# Nanobody replacements against a beta-xylosidase domain protein

The target is a Beta-xylosidase C-terminal Concanavalin A-like domain-containing protein.

Target sequence: MFQVRLVLCQIFLWAMSFAPTPHATSAESQWKWLNYNASAISPIGEVITIHTPPDTDIWRPSLEKDNFTAPYLYTSIPTANFESVKVTVQADWKTLFDQGGLVITFPERQGHNYLQWIKAGVEFTDGAPYLGVVGTDRLSDWSLSPMLQGADTGTASIEIVRDGADAWVYAIEGTTRRALRQVTWAFGEGCSEKMHVGIYAAKPTRESGEGHEFDTLAVTFKAFSLKTKS

Starting nanobody sequence: QVQLVESGGGVVQPGRSLRLSCAASGFTVSDYITGWYRQAPGKQRELVAYIGFIRGTPRYADSVKGRFTISRDNSKNTMYLQMNSLKPEDTAVYYCARIEKGYPGDGYWGQGTQVTVSS

Modelled complex:
């Protein structure tokens, strides 16, 4: 009976694990765009470039200012099945708050009236590209770390890993896996039955200069990997 | 309450200088990304210069690099924009701001100060 610890986020899915649906999930993985007009394809085995318009972000500093306007390519999976996701992201990061990386969301969190999410990737601030991680339970909570590798090419590799009730976010720097943030609410009590996972790009700040105010940011993704348990 | 008050605008001839000041209250300027926007008639507001809070490195729009210098005096909680070699295309209302992420126009601004560069 004491497998009832609230670390496992899929009490309803526990009952389903003895009679899995006809694994349509593997044959019917469907990728979708939010906030972007393009054909959706799986990023697995692909090189994908997002051309984000300006005035886009994913950020909730208060409940009255809930911004989820950035292009987001995602798939939906059972939360119980999530193990890890990673990607390599690259762009010419040059304008305040230029961003690209991974987002996971928990749209069905019990007891919550607002979307919970984690975003991780590159964010340009203070004159340089940084590795940024935002955990958003009720409100957004932002961590920054310098890029120890890849700043000269604008390239970073980011991974989000489930560990029990927690999400851990890492930078992958050569053979080294460097921890950026722990998020303790992600897979805990009352967790969402399904989650979304994917890649995003954002350009919160317009370019200066006549004729440049609507310039897009091109963010390129490769080596996308999503690990789930079967 | 957050408040930002600009001063130092005026009418000057091309090639001259102005120094804008921004007195801030309700927050510590060094704890936030702060900077200057400008808006010319019929144009979108544009970010001209800013200072981050991690390393404090000034950043500038290409159109003003080498001519404008942003700085702050933390003891007075005040931010400055030194504008040298002014050109007619620098004519705009200048706003100091505490810059926040989110929708366009998010953040805190003052009421603005007019800078006019004409012969």
């Amino acid at each position: 009976m004491f497998q009832v610890r609230l670390v496992l986020c899929q009490i309803f899915l526990w009952a389903m694990s003895f009679a899995p649906t006809p694994h349509a999930t593997s044959a019917e993985s469907q990728w979708k765009w939010l906030n972007y007009n393009a054909s959706a394809i799986s990023p697995i085995g692909e090189v994908i470039t997002i051309h984000t318009p300006p005035d886009t972000d994913i950020w909730r500093p208060s409940l009255e200012k809930d911004n989820f306007t950035a292009p987001y390519l995602y798939t939906s999976i059972p939360t119980a099945n999530f193990e890890s996701v990673k990607v390599t992201v690259q762009a010419d990061w040059k304008t305040l708050f230029d961003q690209g990386g991974l987002v996971i969301t928990f749209p069905e969190r019990q007891g919550h009236n607002y979307l919970q999410w984690i975003k991780a990737g590159v964010e340009f601030t203070d004159g340089a590209p940084y590795l940024g991680v935002v955990g958003t339970d009720r409100l957004s909570d932002w961590s920054l770390s310098p890029m120890l590798q890849g700043a000269d090419t604008g390239t970073a590799s980011i991974e989000i890993v489930r560990d029990g009730a927690d999400a851990w976010v890492y930078a992958i720097e050569g053979t080294t896996r460097r921890a950026l943030r722990q998020v303790t609410w992600a897979f805990g009590e009352g967790c969402s039955e399904k989650m979304h996972v994917g890649i995003y790009a954002a350009k919160p700040t317009r370019e200066s200069g006549e004729g440049h105010e609507f310039d897009t940011l091109a963010v390129t993704f490769k080596a996308f990997s999503l690990k789930t348990k079967s | 309450q957050v408040q930002l008050v600009e001063s130092g605008g005026g009418v000057v001839q091309p090639g001259r200088s102005l120094r804008l000041s921004c007195a801030a209250s309700g927050f510590t300027v060094s704890d936030y990304i702060t900077g200057w926007y400008r808006q010319a008639p019929g144009k979108q507001r544009e970010l001209v210069a800013y200072i981050g809070f991690i390393r404090g490195t000034p950043r500038y729009a290409d159109s003003v690099k080498g001519r404008f210098t942003i700085s702050r005096d933390n003891s007075k909680n005040t931010m400055y924009l030194q504008m040298n070699s002014l050109k007619p295309e620098d004519t705009a209302v200048y706003y100091c701001a505490r810059i926040e992420k989110g929708y366009p126009g998010d953040g805190y601004w003052g009421q603005g100060t007019q800078v006019t560069v004409s012969s």

All structures and binding outcomes here are a model's predictions, and none is an experimental measurement.

## G52P

What happens when proline replaces G52 in the binder's CDR2?

Result: Computed binding drops sharply, so the starting design remains the baseline. Glycine only grazes target D126, and the mutant cannot be placed on the target with confidence. Proline's rigid backbone may distort the loop, but there are no reliable contacts to confirm this.

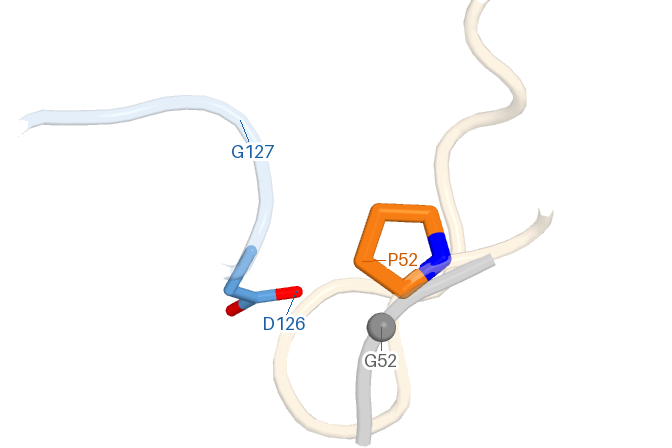
G52P beside target D126 and G127, with the old side chain gray, the new one orange and target residues blue. Throughout, dashed lines are the polar contacts of just the one model drawn; the description keeps to bonds found in a majority of the models.

## G102R

How does arginine fare in place of G102 in CDR3?

Result: The mutant underperforms in silico and is dropped. Glycine's backbone hydrogen bond to target N67 gives way to arginine packing against target P61. Binder D106 gains a salt bridge with target K65, but binder P104 leaves target D55, suggesting that the long side chain shifts the loop.

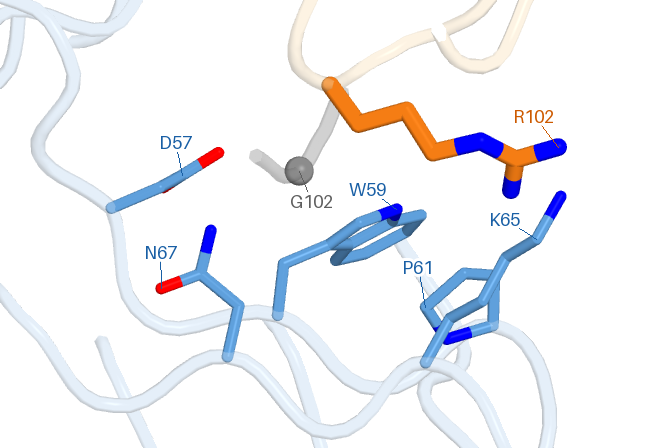
G102R with target D57, W59, P61, K65 and N67.

## I54Y

What does tyrosine do in place of I54 in CDR2?

Result: This replacement is expected to hurt, so I54 stays. The backbone hydrogen bond to target D126 survives, but where isoleucine rests against target D126, Y130 and L144, tyrosine packs against Y130 alone. A compact, branched side chain seems to fit better than a flat ring.

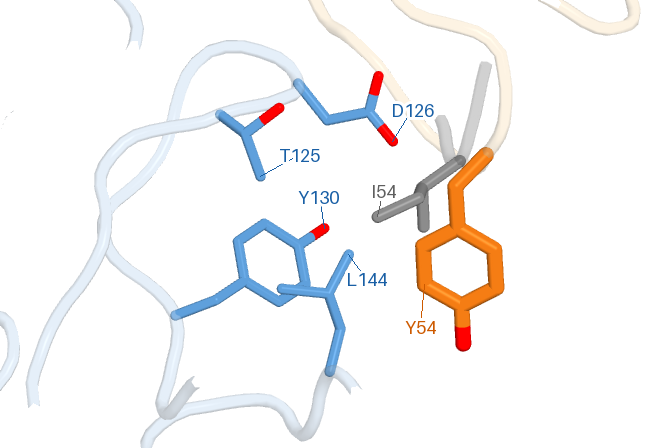
I54Y among target T125, D126, Y130 and L144.

## I33L

Does exchanging I33 in CDR1 for leucine matter?

Result: Computed binding is about the same, and the baseline keeps I33. Both isomers lie against target L96 and F97, so this hydrophobic patch appears to accept either shape. Elsewhere, changes may cancel: binder Y50 gains a hydrogen bond to the target G127 backbone, while binder Q44 loses one to target R206.

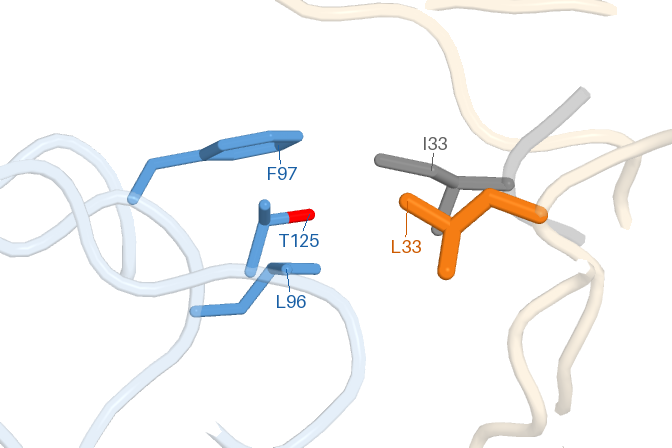
I33L near target L96, F97 and T125.

## Y103L

What follows when Y103 in CDR3 becomes leucine?

Result: The mutant outperforms in silico and becomes the baseline. Tyrosine lies against target N67 and T69, whereas leucine settles against target D55 and P204, and binder P104 gives up its packing with D55. The nonpolar ring of P204 is plausibly a good partner for an aliphatic side chain.

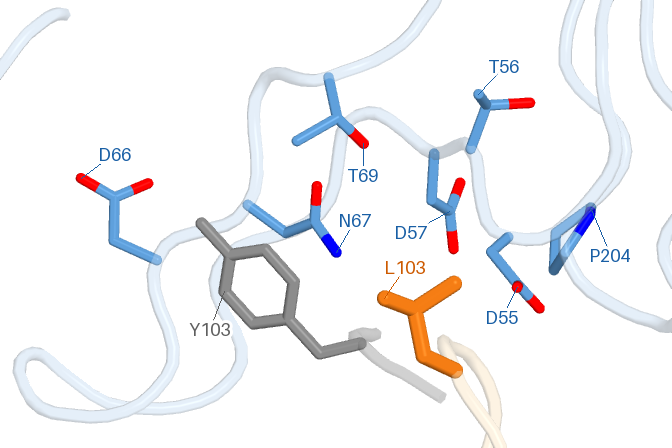
Y103L with target residues including D55, N67, T69 and P204.

## G52Y

How does tyrosine compare with G52 in CDR2?

Result: Computed binding holds roughly level, and glycine is retained. Where glycine merely brushes target D126, tyrosine packs against it and hydrogen-bonds to target T125. However, binder I33 loses target L96 and F97, and binder I54 loses its backbone bond to D126. Making room for the ring may cost as much as the new contacts provide.

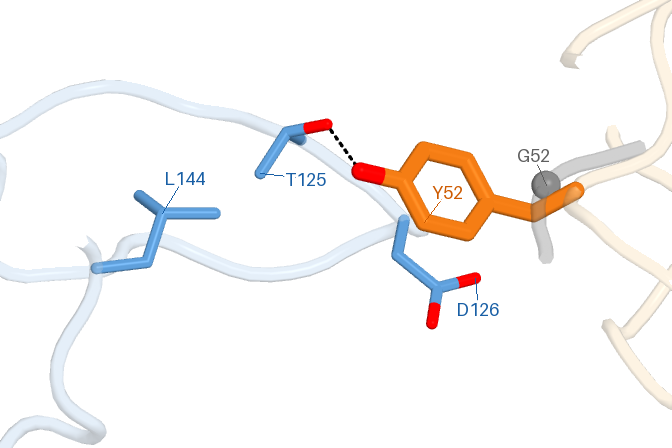
G52Y beside target T125, D126 and L144.

## D106N

What is the effect of turning D106 in CDR3 into asparagine?

Result: Computed binding goes up, and D106N joins Y103L in the baseline. Aspartate only skims target K65, and asparagine lightly meets target W59, P61 and K65. Such faint contacts do not explain the gain, though a neutral amide may be easier than a carboxylate to shield from water here.

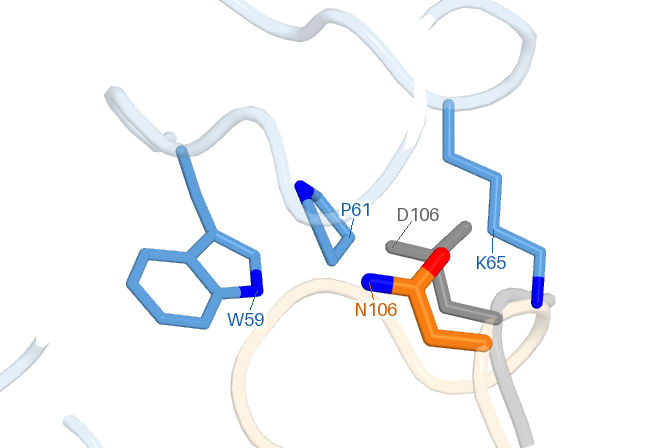
D106N near target W59, P61 and K65.

## N106R

How does the design respond to arginine in place of N106?

Result: It underperforms badly in silico, and N106 stays. Arginine turns a light touch on target P61 into packing, and binder L103 gains target T56, but binder I99 loses target F97. The added length, or positive charge near target K65, may unsettle CDR3.

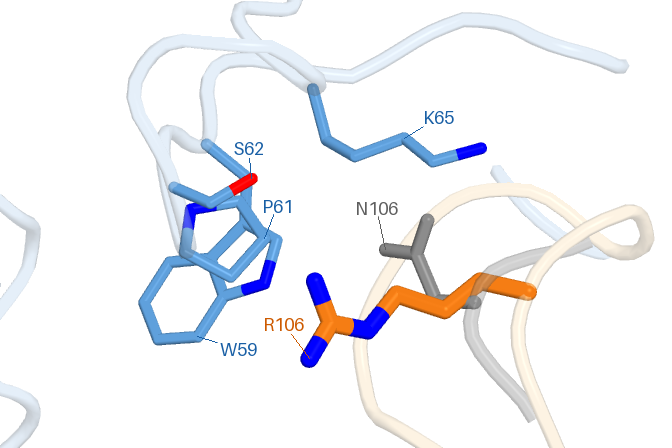
N106R with target W59, P61, S62 and K65.

## N106Y

What about tyrosine at the same CDR3 position?

Result: Computed binding goes down, leaving the baseline unchanged. Tyrosine presses against target W59, P61 and K65, which asparagine only grazes. Meanwhile, binder R59 loses its hydrogen bond to the target K94 backbone and its packing with target F124. Closer local contact need not improve the whole interface.

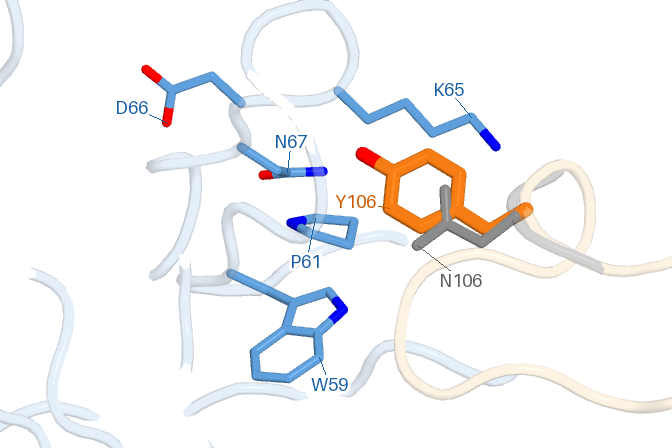
N106Y among target W59, P61, K65, D66 and N67.

## N106S

Where does serine stand relative to N106?

Result: It is expected to hurt greatly and is not kept. Of asparagine's light contacts, only target K65 remains. As with arginine, binder L103 gains target T56 while binder I99 loses target F97, hinting at a shared, unfavorable loop shift. Neutrality alone seems insufficient, and asparagine's size and amide may both matter.

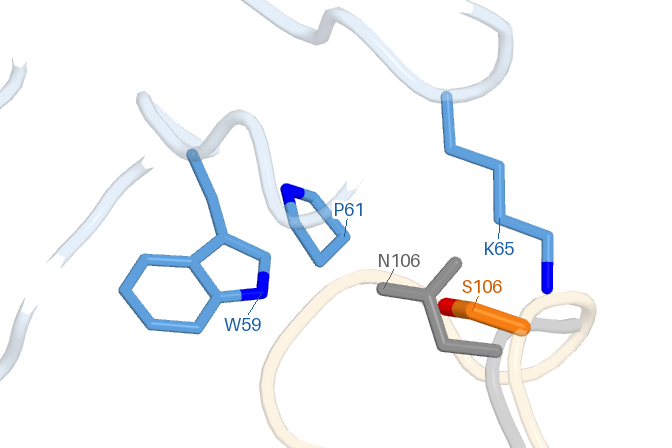
N106S beside target W59, P61 and K65.

## L103F

What happens when phenylalanine replaces L103 in CDR3?

Result: Computed binding falls steeply, so leucine remains. Phenylalanine leaves target D55 and P204 for target N67, and a new backbone hydrogen bond from binder G102 to target D57 does not compensate. Both aromatics tried here sit against N67, suggesting that rings fit poorly where leucine lies.

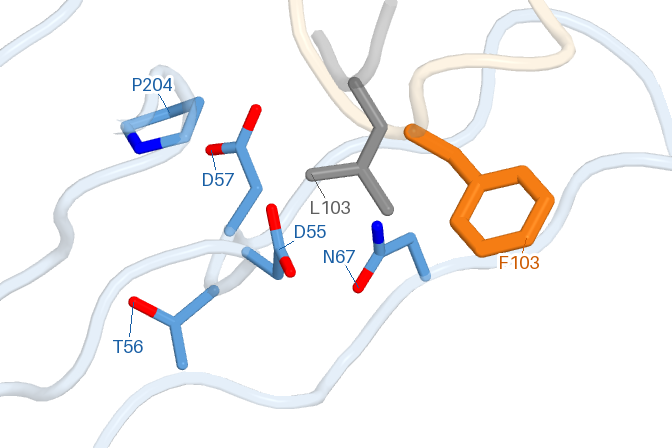
L103F with target D55, T56, D57, N67 and P204.

## R59D

What does reversing the charge of R59 in CDR2 with aspartate do?

Result: The replacement is expected to help, and the baseline becomes R59D/Y103L/D106N. Aspartate keeps arginine's contact with target G127 but gives up target F124 and the hydrogen bond to the target K94 backbone. Binder Y50 gains hydrogen bonds to the backbone of target D126 and G127, and binder L47 meets target T205, although binder G52 loses a backbone bond to D126. The benefit may be indirect, with a shorter side chain letting its neighbors settle.

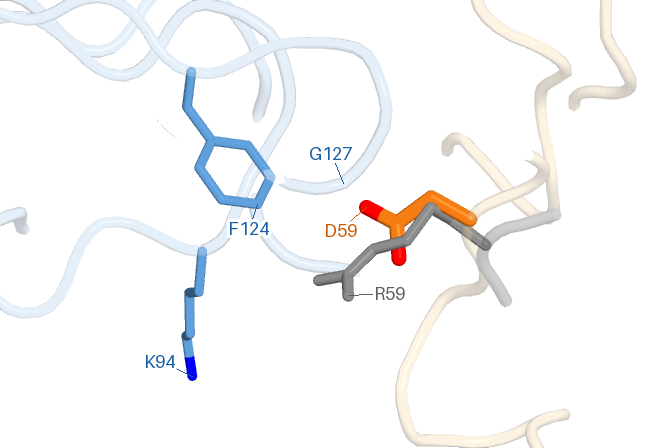
R59D near target K94, F124 and G127.

## Y50W

How does tryptophan fare in place of Y50 in CDR2?

Result: In silico, this mutant underperforms the baseline and is set aside. Either ring packs against target L96, but tryptophan loses the packing with target D126 and the hydrogen bonds to the D126 and G127 backbone, probably for lack of tyrosine's hydroxyl. Binder F53 and I54 also part from target L144, and F53 from target W142.

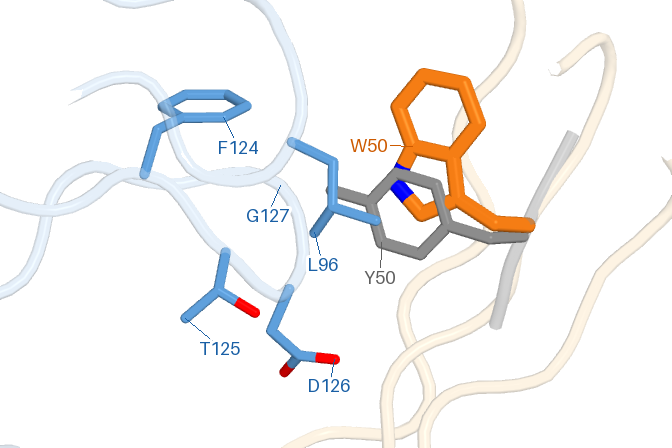
Y50W among target L96, F124, T125, D126 and G127.

## G52E

What follows when G52 in CDR2 becomes glutamate?

Result: Computed binding goes far down, and glycine stays. Glutamate replaces a faint touch on target D126 with packing and hydrogen bonds to target T125 and the D126 backbone, but brings two negative charges together. Binder Y50 loses its bond to D126, and binder I33 loses target L96 and F97. Since G52Y also displaces I33 without a net penalty, charge repulsion is a plausible culprit.

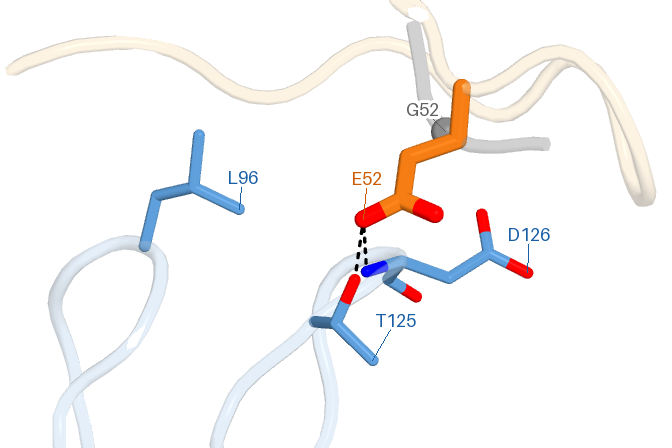
G52E beside target L96, T125 and D126.

## F53S

What is the effect of serine in place of F53 in CDR2?

Result: The mutant roughly matches the baseline in silico, and F53 is retained. Serine preserves the backbone hydrogen bond to target D126 while losing the ring's contacts with target W142 and L144. That packing apparently contributes little.

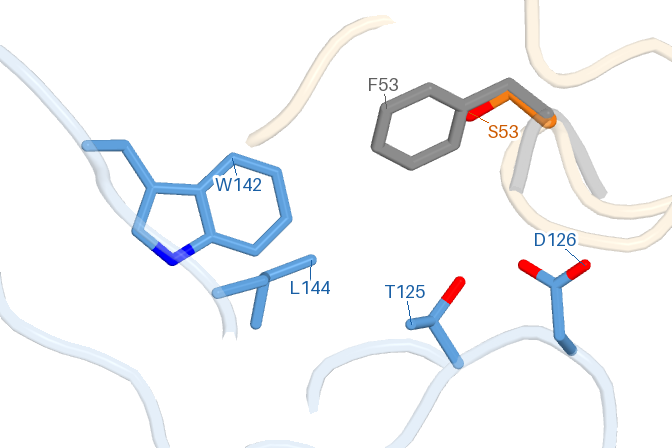
F53S with target T125, D126, W142 and L144.

## P104Y

How does tyrosine compare with P104 in CDR3?

Result: It is expected to hurt, so proline stays. Proline makes only glancing contact with target P204, as does tyrosine with target P204 and T205. The contacts do not account for the decline, though proline may help hold the loop's shape.

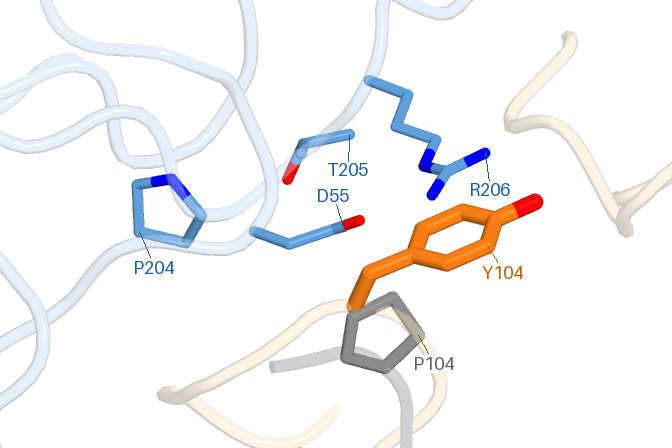
P104Y near target D55, P204, T205 and R206.

## R59D/Y103L/D106N

The best design carries R59D/Y103L/D106N. It far outperforms the starting nanobody in silico, and its interface is predicted with confidence.

Final sequence: QVQLVESGGGVVQPGRSLRLSCAASGFTVSDYITGWYRQAPGKQRELVAYIGFIRGTPDYADSVKGRFTISRDNSKNTMYLQMNSLKPEDTAVYYCARIEKGLPGNGYWGQGTQVTVSS

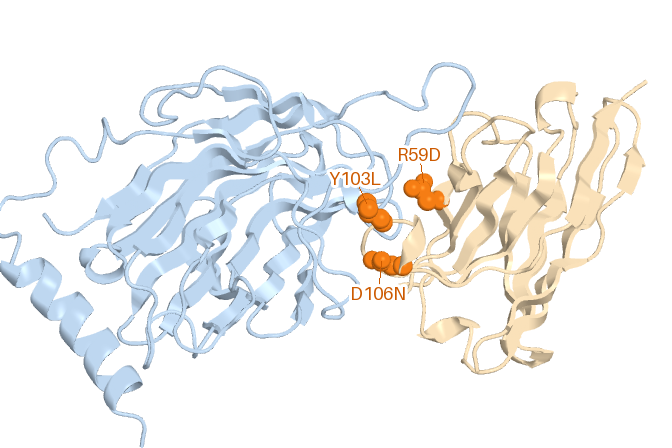
The final complex, with the target pale blue, the binder pale orange and the side chains of R59D/Y103L/D106N as orange spheres.

## What this target wants from a binder

The predictions favor a CDR2 that holds the target's D126 and G127 loop through binder Y50 and the backbone of binder residues 53 to 55. They prefer tyrosine at 50, isoleucine at 54 and aspartate over arginine at 59, while 53 tolerates serine. Binder position 33 covers target L96 and F97 with either isoleucine or leucine.

In CDR3, they favor glycine at 102, leucine at 103 against target D55 and P204, proline at 104 and asparagine at 106. Binder K101 and framework K43 form modelled salt bridges with target E123 and E210 respectively, though no mutant tests their importance.

The predictions argue against proline or glutamate at binder position 52, tryptophan at 50, arginine at 102, and the aromatic replacements tried at 54, 103, 104 and 106. At 106, both long arginine and small serine are expected to be especially costly.